Editing an antibody Fv against an integrase catalytic subunit

The starting design was an antibody Fv modelled against a largely helical surface of an integrase catalytic subunit from Burkholderiaceae, possibly a single domain of that protein.

Target sequence: MYPGALVTLNMRELDRLKVIRAVVDTGLKPDRAAERLKLTTRQIRRLVARLRKHGAAGLVSGHRAKPGNK

Starting Fv: VH: EVQLVQSGAEVKKPGASVKVSCKASGYTFILYSIHWVRQAPGQGLEWIGGIYLFDGSTVYRRKFQGRVTMTADTSTSTVYMELSSLRSEDTAVYYCARGYTPYYIDVWGQGTLVTVSS VL: DVQVTQSPSSLSASVGDRVTITCRSSQSVLGSDGTNSLSWYLHKPGKAPQLLIYEASNRASGVPDRFSGSGSGTDFTLTISSLQPEDFATYYCMQRVGGRGTFGQGTKVEIK

A model of the two together, with the target as the first chain:
């Protein structure tokens, strides 16, 4: 097996993952998430949609975020 | 190519603990969650809990809270589920499975039979 | 806890039949983003479960188009439009609202 590179998340990616997961899992309000991440509520909805469609890979750099897909 | 490979069958006595391992390969381990699901003989599937690998956070079904612990070793891409204070009704096949999104499970391990008998 | 109830608990059908299985959740699984956190799985004895449908109506990769899902909120349906011999299995729906999952009790589909 060629093991692909290990992925190290930068602080922005980690913060997005934690906050956007909280919107989905715990009901963190989108406007609170927007304040935390310094984004608009519309941008929060887009990140939630990306998390829904692609999992955590949708919130990180595309180069290192293609786990197990085509 | 995505695979979850679990440790082998266990036989335990009531009151003991069991720790089942689940080694992941073929994807970026820390980007996804791992969930544990069991099926007791003659019963349906029962979700036990999950662990999110990017921060190690866990969520457990309430009936298992206090008896189950899920941990991970990112250096070996391995998740562990430990269930304590075993009783005969804990006899089941235990599956690990990858959470691709917060909404569903996509890839499953082969299952580990845990038998609890006196 | 969220209850998830499937109907029927078991059924017998012939190859070629249309099969319908329902799933009812005690709480809505529709998220504020318009996504239903409801999925369907197939489980055969001696094998690991297999994802069929995610988000109520999306077929997973490699799943034949005879499988379809529908519904929203609390009431969901899995349909097999033309049952095949390989479709003998137990089918489960699962909800994941609030980060905790609940499976339905399962529906055993037996081929006559």
């Amino acid at each position: 097996m060629y093991p692909g590179a290990l992925v190290t998340l930068n602080m922005r990616e980690l913060d997005r993952l934690k906050v956007i997961r909280a919107v989905v899992d715990t009901g963190l309000k989108p406007d609170r998430a927007a304040e935390r991440l310094k984004l608009t509520t519309r941008q929060i909805r887009r990140l939630v949609a990306r998390l829904r469609k692609h999992g955590a890979a949708g919130l990180v750099s595309g180069h290192r975020a293609k786990p197990g897909n085509k | 190519e995505v695979q979850l490979v679990q440790s082998g069958a266990e036989v335990k006595k009531p009151g003991a603990s069991v720790k089942v391992s689940c080694k992941a390969s073929g994807y970026t381990f820390i980007l996804y969650s791992i969930h544990w699901v069991r099926q007791a003989p003659g019963q349906g599937l029962e979700w036990i809990g999950g662990i999110y690998l990017f921060d190690g956070s866990t969520v457990y079904r309430r009936k298992f809270q206090g008896r189950v612990t899920m941990t991970a070793d990112t250096s070996t891409s391995t998740v562990y589920m430990e269930l304590s204070s075993l009783r005969s009704e804990d006899t089941a096949v235990y599956y690990c499975a990858r959470g691709y999104t917060p909404y569903y499970i996509d890839v499953w391990g082969q299952g580990t039979l845990v038998t609890v008998s006196s | 806890d969220v209850q998830v109830t499937q109907s029927p608990s078991s059924l017998s059908a012939s190859v070629g039949d249309r099969v319908t299985i329902t799933c009812r959740s005690s709480q809505s699984v529709l998220g504020s983003d318009g996504t239903n956190s409801l999925s369907w799985y197939l489980h055969k004895p001696g094998k690991a479960p297999q994802l069929l449908i995610y988000e109520a109506s999306n077929r997973a990769s490699g799943v034949p188009d005879r499988f379809s899902g529908s519904g929203s909120g609390t009431d969901f349906t899995l349909t097999i439009s033309s049952l095949q011999p390989e479709d003998f299995a137990t089918y489960y729906c699962m909800q994941r609202v609030g980060g905790r999952g609940t499976f339905g009790q399962g529906t055993k589909v037996e081929i006559k």

The structures were predicted, and every effect on binding described here came from a computed assessment of the interface rather than an experiment. Residues are numbered sequentially along each chain, not by an antibody scheme.

Heavy-chain Thr28 and Ile30 rested on target Val7 and Leu9, and heavy-chain Leu31 on target Ala56, Ala57 and Val60. Heavy-chain Tyr52 and Phe54 lay along the helical stretch from target Leu14 to Asp25, while CDR-H3 reached target Val24, Leu51, Arg52 and His54. Light-chain Asp33, Thr35 and Glu55 gathered around target Arg52, both acids forming salt bridges.

The first candidate, heavy-chain Tyr104→Phe, was predicted to be neutral. The tyrosine had no stable target contact, so its hydroxyl probably mattered little, although the variant could not be placed reliably. The starting design remained the incumbent.

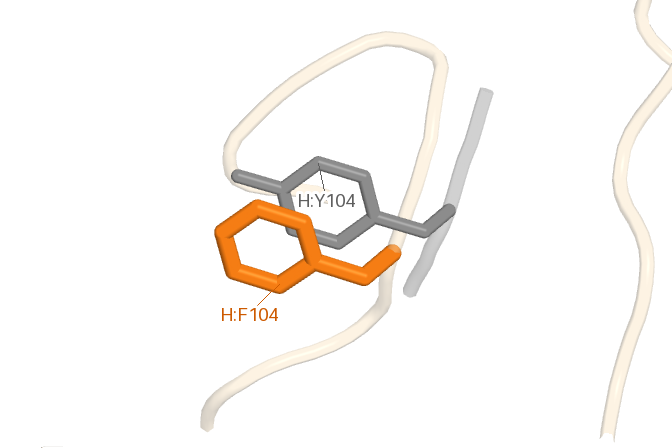
Heavy-chain Tyr104→Phe, with the old side chain gray and the new one orange; target residues, elsewhere blue, are too distant to appear. Each close-up shows one of several predicted models, with close polar atoms joined by dashes; the text counts only contacts that most of the models share.

With heavy-chain Leu31→Phe + Ser57→Gly + Tyr100→Asp and light-chain Gly98→Leu, the modelled interface deteriorated. The edits removed a hydroxyl bonded to target Arg21 and a ring lying against target His54, but without a dependable pose neither loss could be blamed.

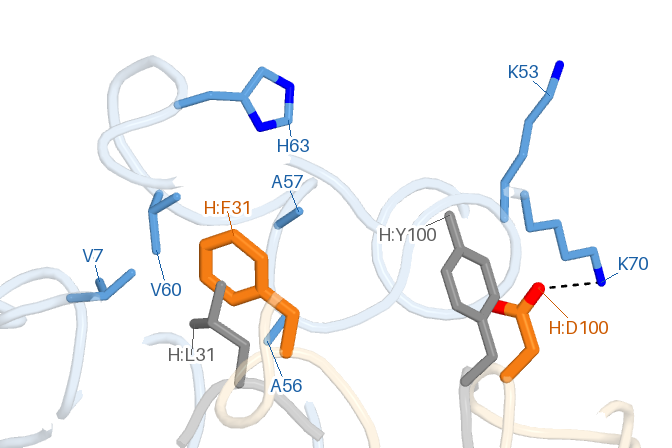
Heavy-chain Leu31→Phe + Tyr100→Asp, with target residues including Val7, Lys53, Ala56, Ala57 and Val60.

Heavy-chain Thr28→Tyr + Tyr32→Pro + Pro102→Ala with light-chain Thr35→Ile had a negative predicted effect. The original residues had touched target Val7, Val24, Leu51 and Arg52, among others. Adding one proline and removing another may have reshaped two loops, though the new arrangement was uncertain.

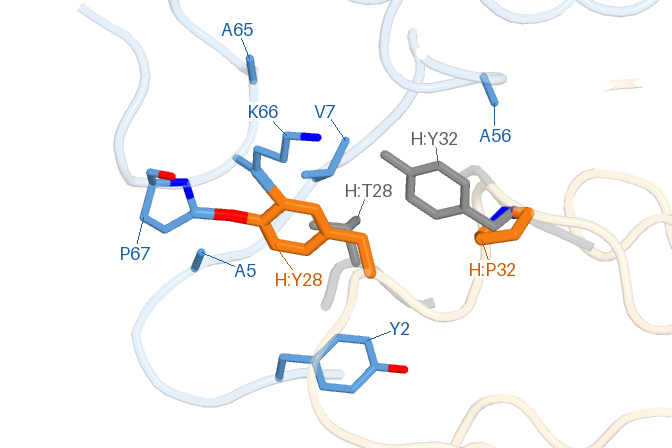
Heavy-chain Thr28→Tyr + Tyr32→Pro, with target residues including Tyr2, Val7, Ala56 and Ala65.

Heavy-chain Tyr100→Trp left the modelled interface about as good as before. The larger ring extended its contact from target His54 to Lys53 and Gly55. As the pose shifted, light-chain Gly99 gained a backbone hydrogen bond with target Asp25, but heavy-chain Pro102 left target Leu51, perhaps an even trade.

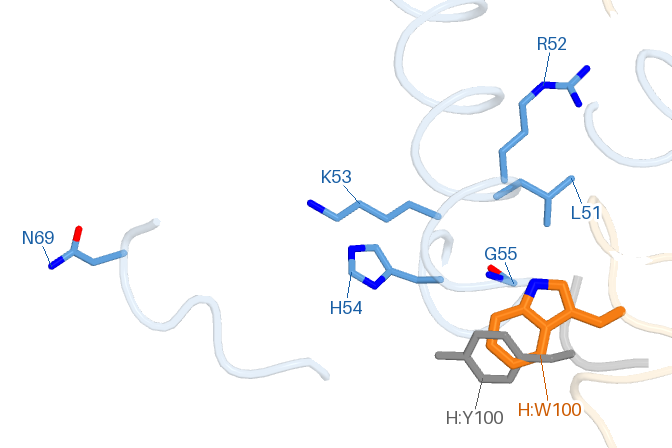
Heavy-chain Tyr100→Trp beside target Lys53, His54 and Gly55.

Heavy-chain Tyr103→Arg was predicted to be neutral. The tyrosine had lain against target Val24 and Arg52; arginine kept only Val24, adding a hydrogen bond to its backbone. Elsewhere, heavy-chain Leu31 lost target Val60.

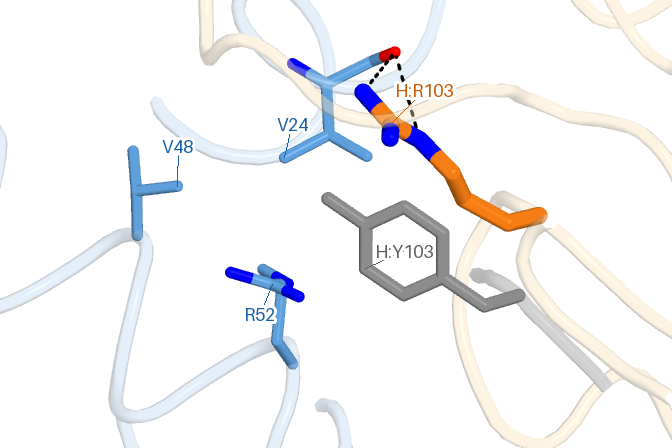
Heavy-chain Tyr103→Arg with target Val24, Val48 and Arg52.

Combining heavy-chain Tyr32→Leu + Asp55→Tyr + Tyr103→Trp with light-chain Gly98→Tyr was predicted to be deleterious. Bulkier rings replaced residues near target Lys18, Val24, Asp25 and Arg52. Crowding was plausible, but no trustworthy pose emerged to show it.

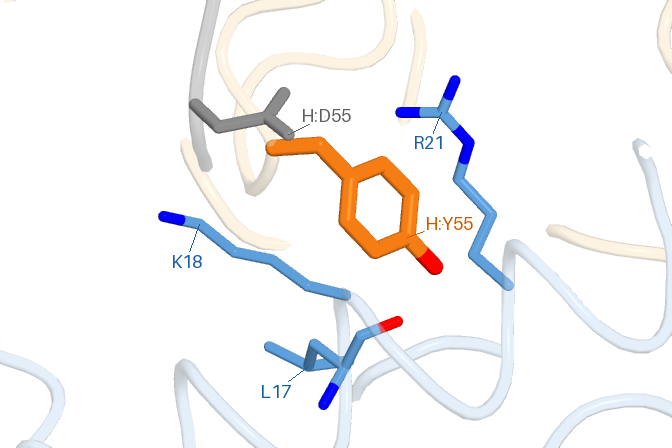
Heavy-chain Asp55→Tyr, laid onto the incumbent's pose, with target Leu17, Lys18 and Arg21.

On its own, heavy-chain Leu31→Phe made no appreciable predicted difference. The ring kept the leucine's contacts and added target Val7, and in the shifted pose heavy-chain Tyr100 hydrogen-bonded to the backbone of target Lys53 and His54. These gains were apparently offset as heavy-chain Thr28, Phe54 and Pro102 lost target Val7, Lys18 and Leu51, respectively.

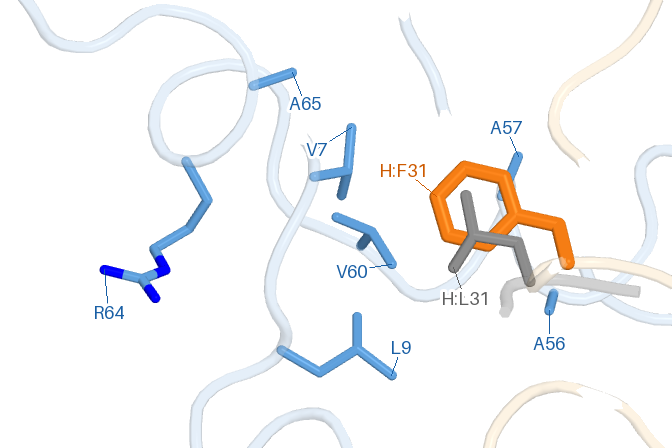
Heavy-chain Leu31→Phe among target Val7, Ala56, Ala57 and Val60.

The next candidate joined heavy-chain Phe54→Trp to light-chain Thr35→Tyr + Ser37→Thr, and the modelled interface improved greatly. The tryptophan kept target Leu14, Leu17 and Arg21 and exchanged Lys18 for Ala56, its broad ring spanning two helical segments. The new tyrosine still lay against target Arg52, and the new threonine hydrogen-bonded to that arginine, where serine had made no lasting contact.

The pose also moved. Heavy-chain Tyr103 replaced heavy-chain Tyr52 as the hydrogen-bond partner of target Asp25, heavy-chain Thr101 met target Gly55, and heavy-chain Pro102 left target Val24. No single edit could be credited, and all three passed into the new incumbent.

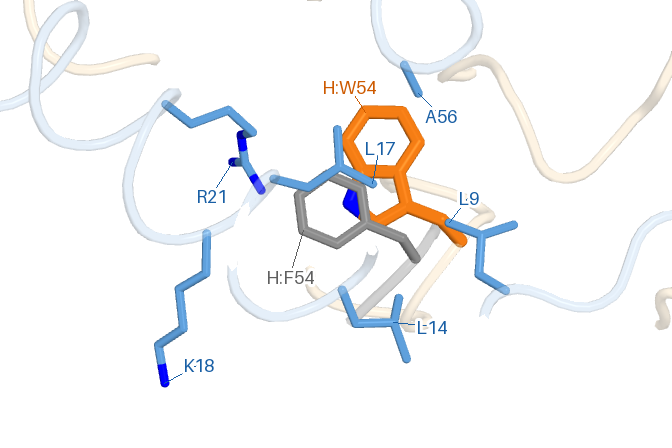
Heavy-chain Phe54→Trp with target Leu14, Leu17, Lys18, Arg21 and Ala56.

Light-chain Gly99→Ala was predicted to be beneficial and was kept. Glycine had only grazed target Asp25, whereas alanine settled against it. The methyl group probably filled a small gap, outweighing the lost packing between light-chain Asp33 and target Arg52.

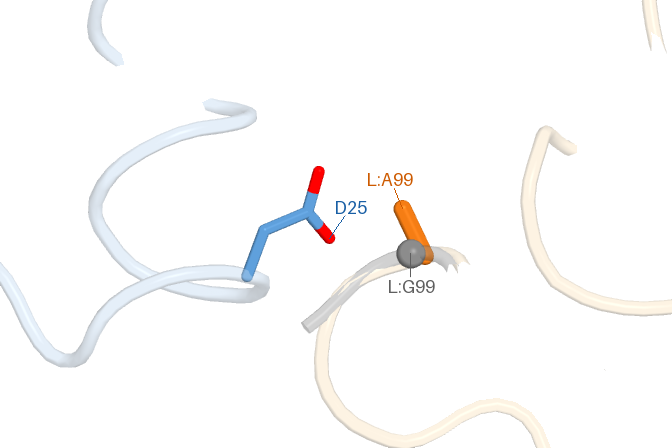
Light-chain Gly99→Ala beside target Asp25.

For heavy-chain Asp55→Glu + Tyr100→Leu with light-chain Asp33→Tyr + Thr37→Tyr, the predicted effect was strongly negative. The light-chain edits removed side chains that gave target Arg52 a salt bridge and a hydrogen bond. That was a possible cause, but the complex could not be modelled with confidence.

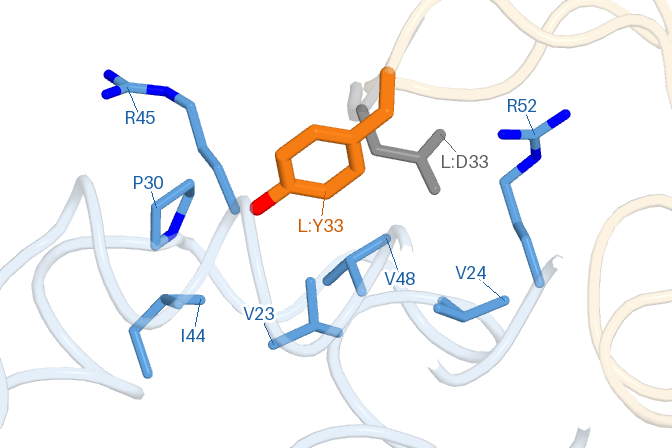
Light-chain Asp33→Tyr, with target residues including Val24, Val48 and Arg52.

Light-chain Gly31→Tyr made the modelled interface deteriorate sharply. From a previously unengaged position, tyrosine reached target Val24 and Arg52 and hydrogen-bonded to the valine's backbone. The pose shifted, and heavy-chain Tyr103 lost target Asp25 and Leu51 while bonding to Arg52. With gains elsewhere too, the contacts did not readily explain so large a decline.

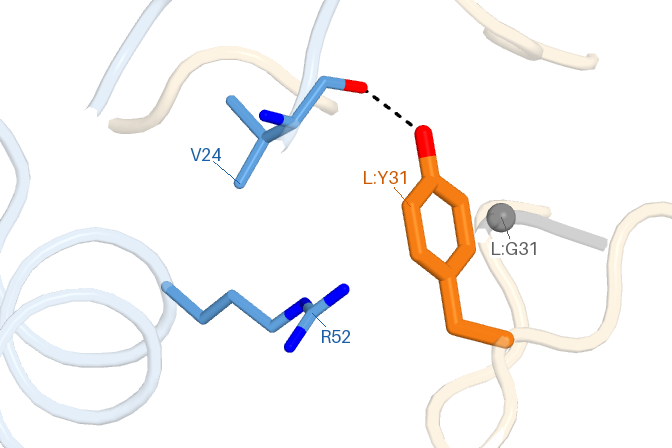
Light-chain Gly31→Tyr with target Val24 and Arg52.

Heavy-chain Tyr100→Val + Tyr104→Phe with light-chain Tyr35→Thr + Thr37→Ser was predicted to be highly deleterious. The light-chain reversions undid the earlier changes around target Arg52, suggesting that those mattered, though the accompanying edits and an unreliable pose left this unproven.

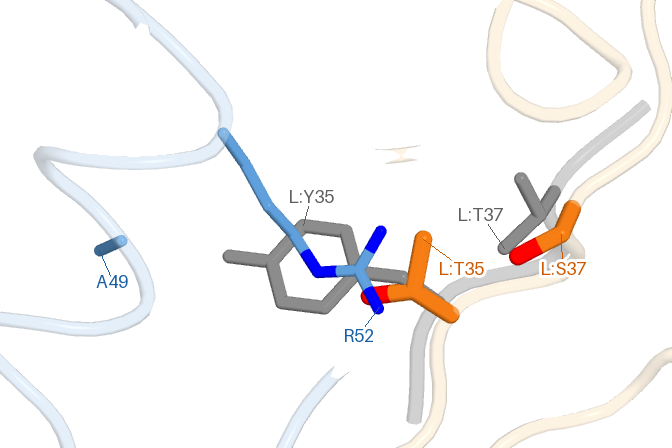
Light-chain Tyr35→Thr + Thr37→Ser with target Ala49 and Arg52.

Heavy-chain Ser57→Gly alone had a negative predicted effect. Either residue merely brushed target Arg21, while heavy-chain Tyr52 gained a hydrogen bond to target Asp25 and heavy-chain Asp55 a salt bridge to target Arg21. These contacts did not account for the result.

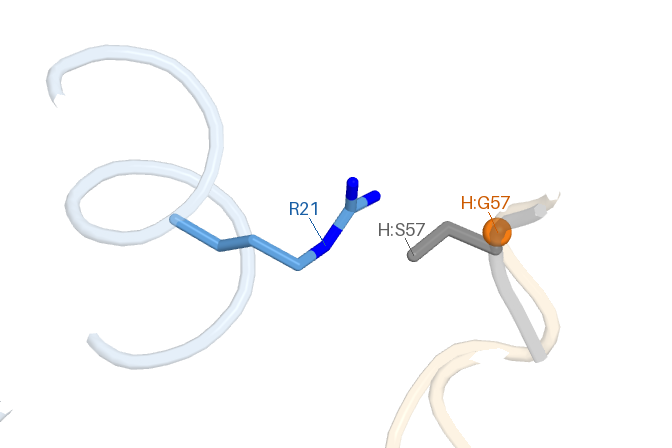
Heavy-chain Ser57→Gly near target Arg21, with the old binder laid onto the new pose.

With heavy-chain Leu53→Ala + Ser57→Gly and light-chain Leu30→Val + Gly31→Tyr, the modelled interface improved, and all four edits entered the incumbent. The new tyrosine leaned on target Arg52 without engaging Val24, the glycine still skimmed target Arg21, and neither leucine position made steady contact before or after. In the shifted pose, heavy-chain Tyr52 took over target Asp25 from heavy-chain Tyr103, which also left target Val24, and heavy-chain Asp55 met target Lys18. Two of these edits had been unfavorable singly, so the shortened leucines may have let the loops accommodate them differently.

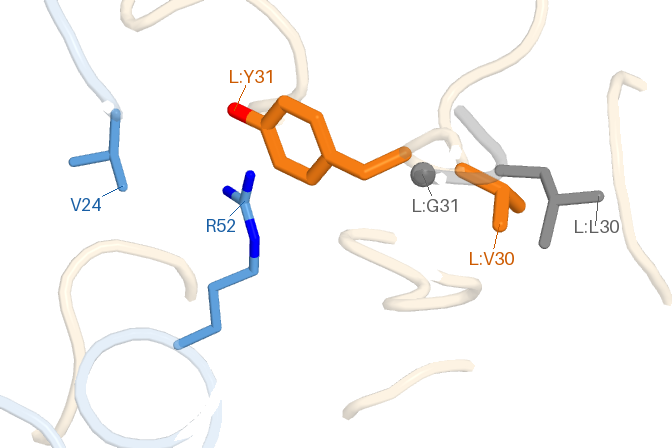
Light-chain Leu30→Val + Gly31→Tyr near target Val24 and Arg52, with the old binder laid onto the new pose.

Heavy-chain Tyr27→Trp + Thr101→Leu with light-chain Glu55→Tyr was predicted to be strongly deleterious. The tryptophan lost a glancing contact with target Tyr2, and the leucine met target Leu51 instead of His54 and Gly55. Replacing the glutamate exchanged a salt bridge to target Lys53 for packing and a backbone hydrogen bond at target Arg52, to which heavy-chain Tyr103 and light-chain Tyr35 lost their own hydrogen bonds. Disrupting this polar network may have outweighed the new contacts.

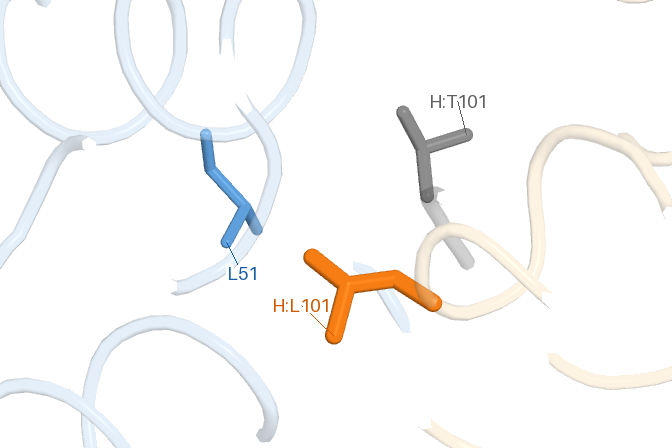
Heavy-chain Thr101→Leu near target Leu51, with the old binder laid onto the new pose.

The best design therefore carried heavy-chain Leu53→Ala + Phe54→Trp + Ser57→Gly and light-chain Leu30→Val + Gly31→Tyr + Thr35→Tyr + Ser37→Thr + Gly99→Ala. Its interface, modelled with moderate confidence, was predicted to be much better than the starting one.

Final Fv: VH: EVQLVQSGAEVKKPGASVKVSCKASGYTFILYSIHWVRQAPGQGLEWIGGIYAWDGGTVYRRKFQGRVTMTADTSTSTVYMELSSLRSEDTAVYYCARGYTPYYIDVWGQGTLVTVSS VL: DVQVTQSPSSLSASVGDRVTITCRSSQSVVYSDGYNTLSWYLHKPGKAPQLLIYEASNRASGVPDRFSGSGSGTDFTLTISSLQPEDFATYYCMQRVGARGTFGQGTKVEIK

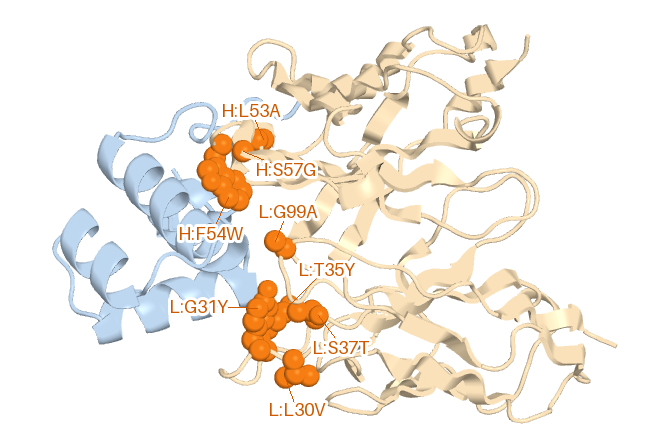
The final complex, with the target pale blue, the binder pale orange and side chains that differ from the start as orange spheres.

For this target, the predictions favored nonpolar contacts flanked by polar ones. Heavy-chain Ile30 and Leu31 supplied aliphatic packing on target Leu9, Ala56, Ala57 and Val60, and a broad aromatic at heavy-chain 54 covered target Leu14, Leu17, Arg21 and Ala56. Acids at heavy-chain 55, light-chain 33 and light-chain 55 paired with target Arg21, Arg52 and Lys53, respectively. Tyrosines at heavy-chain 103 and light-chain 31 and 35 surrounded target Arg52. Target Asp25 took a hydrogen bond from heavy-chain Tyr52 and packing from the small light-chain Ala99, the only edit predicted to help in isolation.

The predictions gave no reason to enlarge heavy-chain 31 or 100. They disfavored combinations that replaced the light-chain acids with aromatics, and they supported tyrosine at light-chain 31 and glycine at heavy-chain 57 only when introduced together with smaller side chains at heavy-chain 53 and light-chain 30.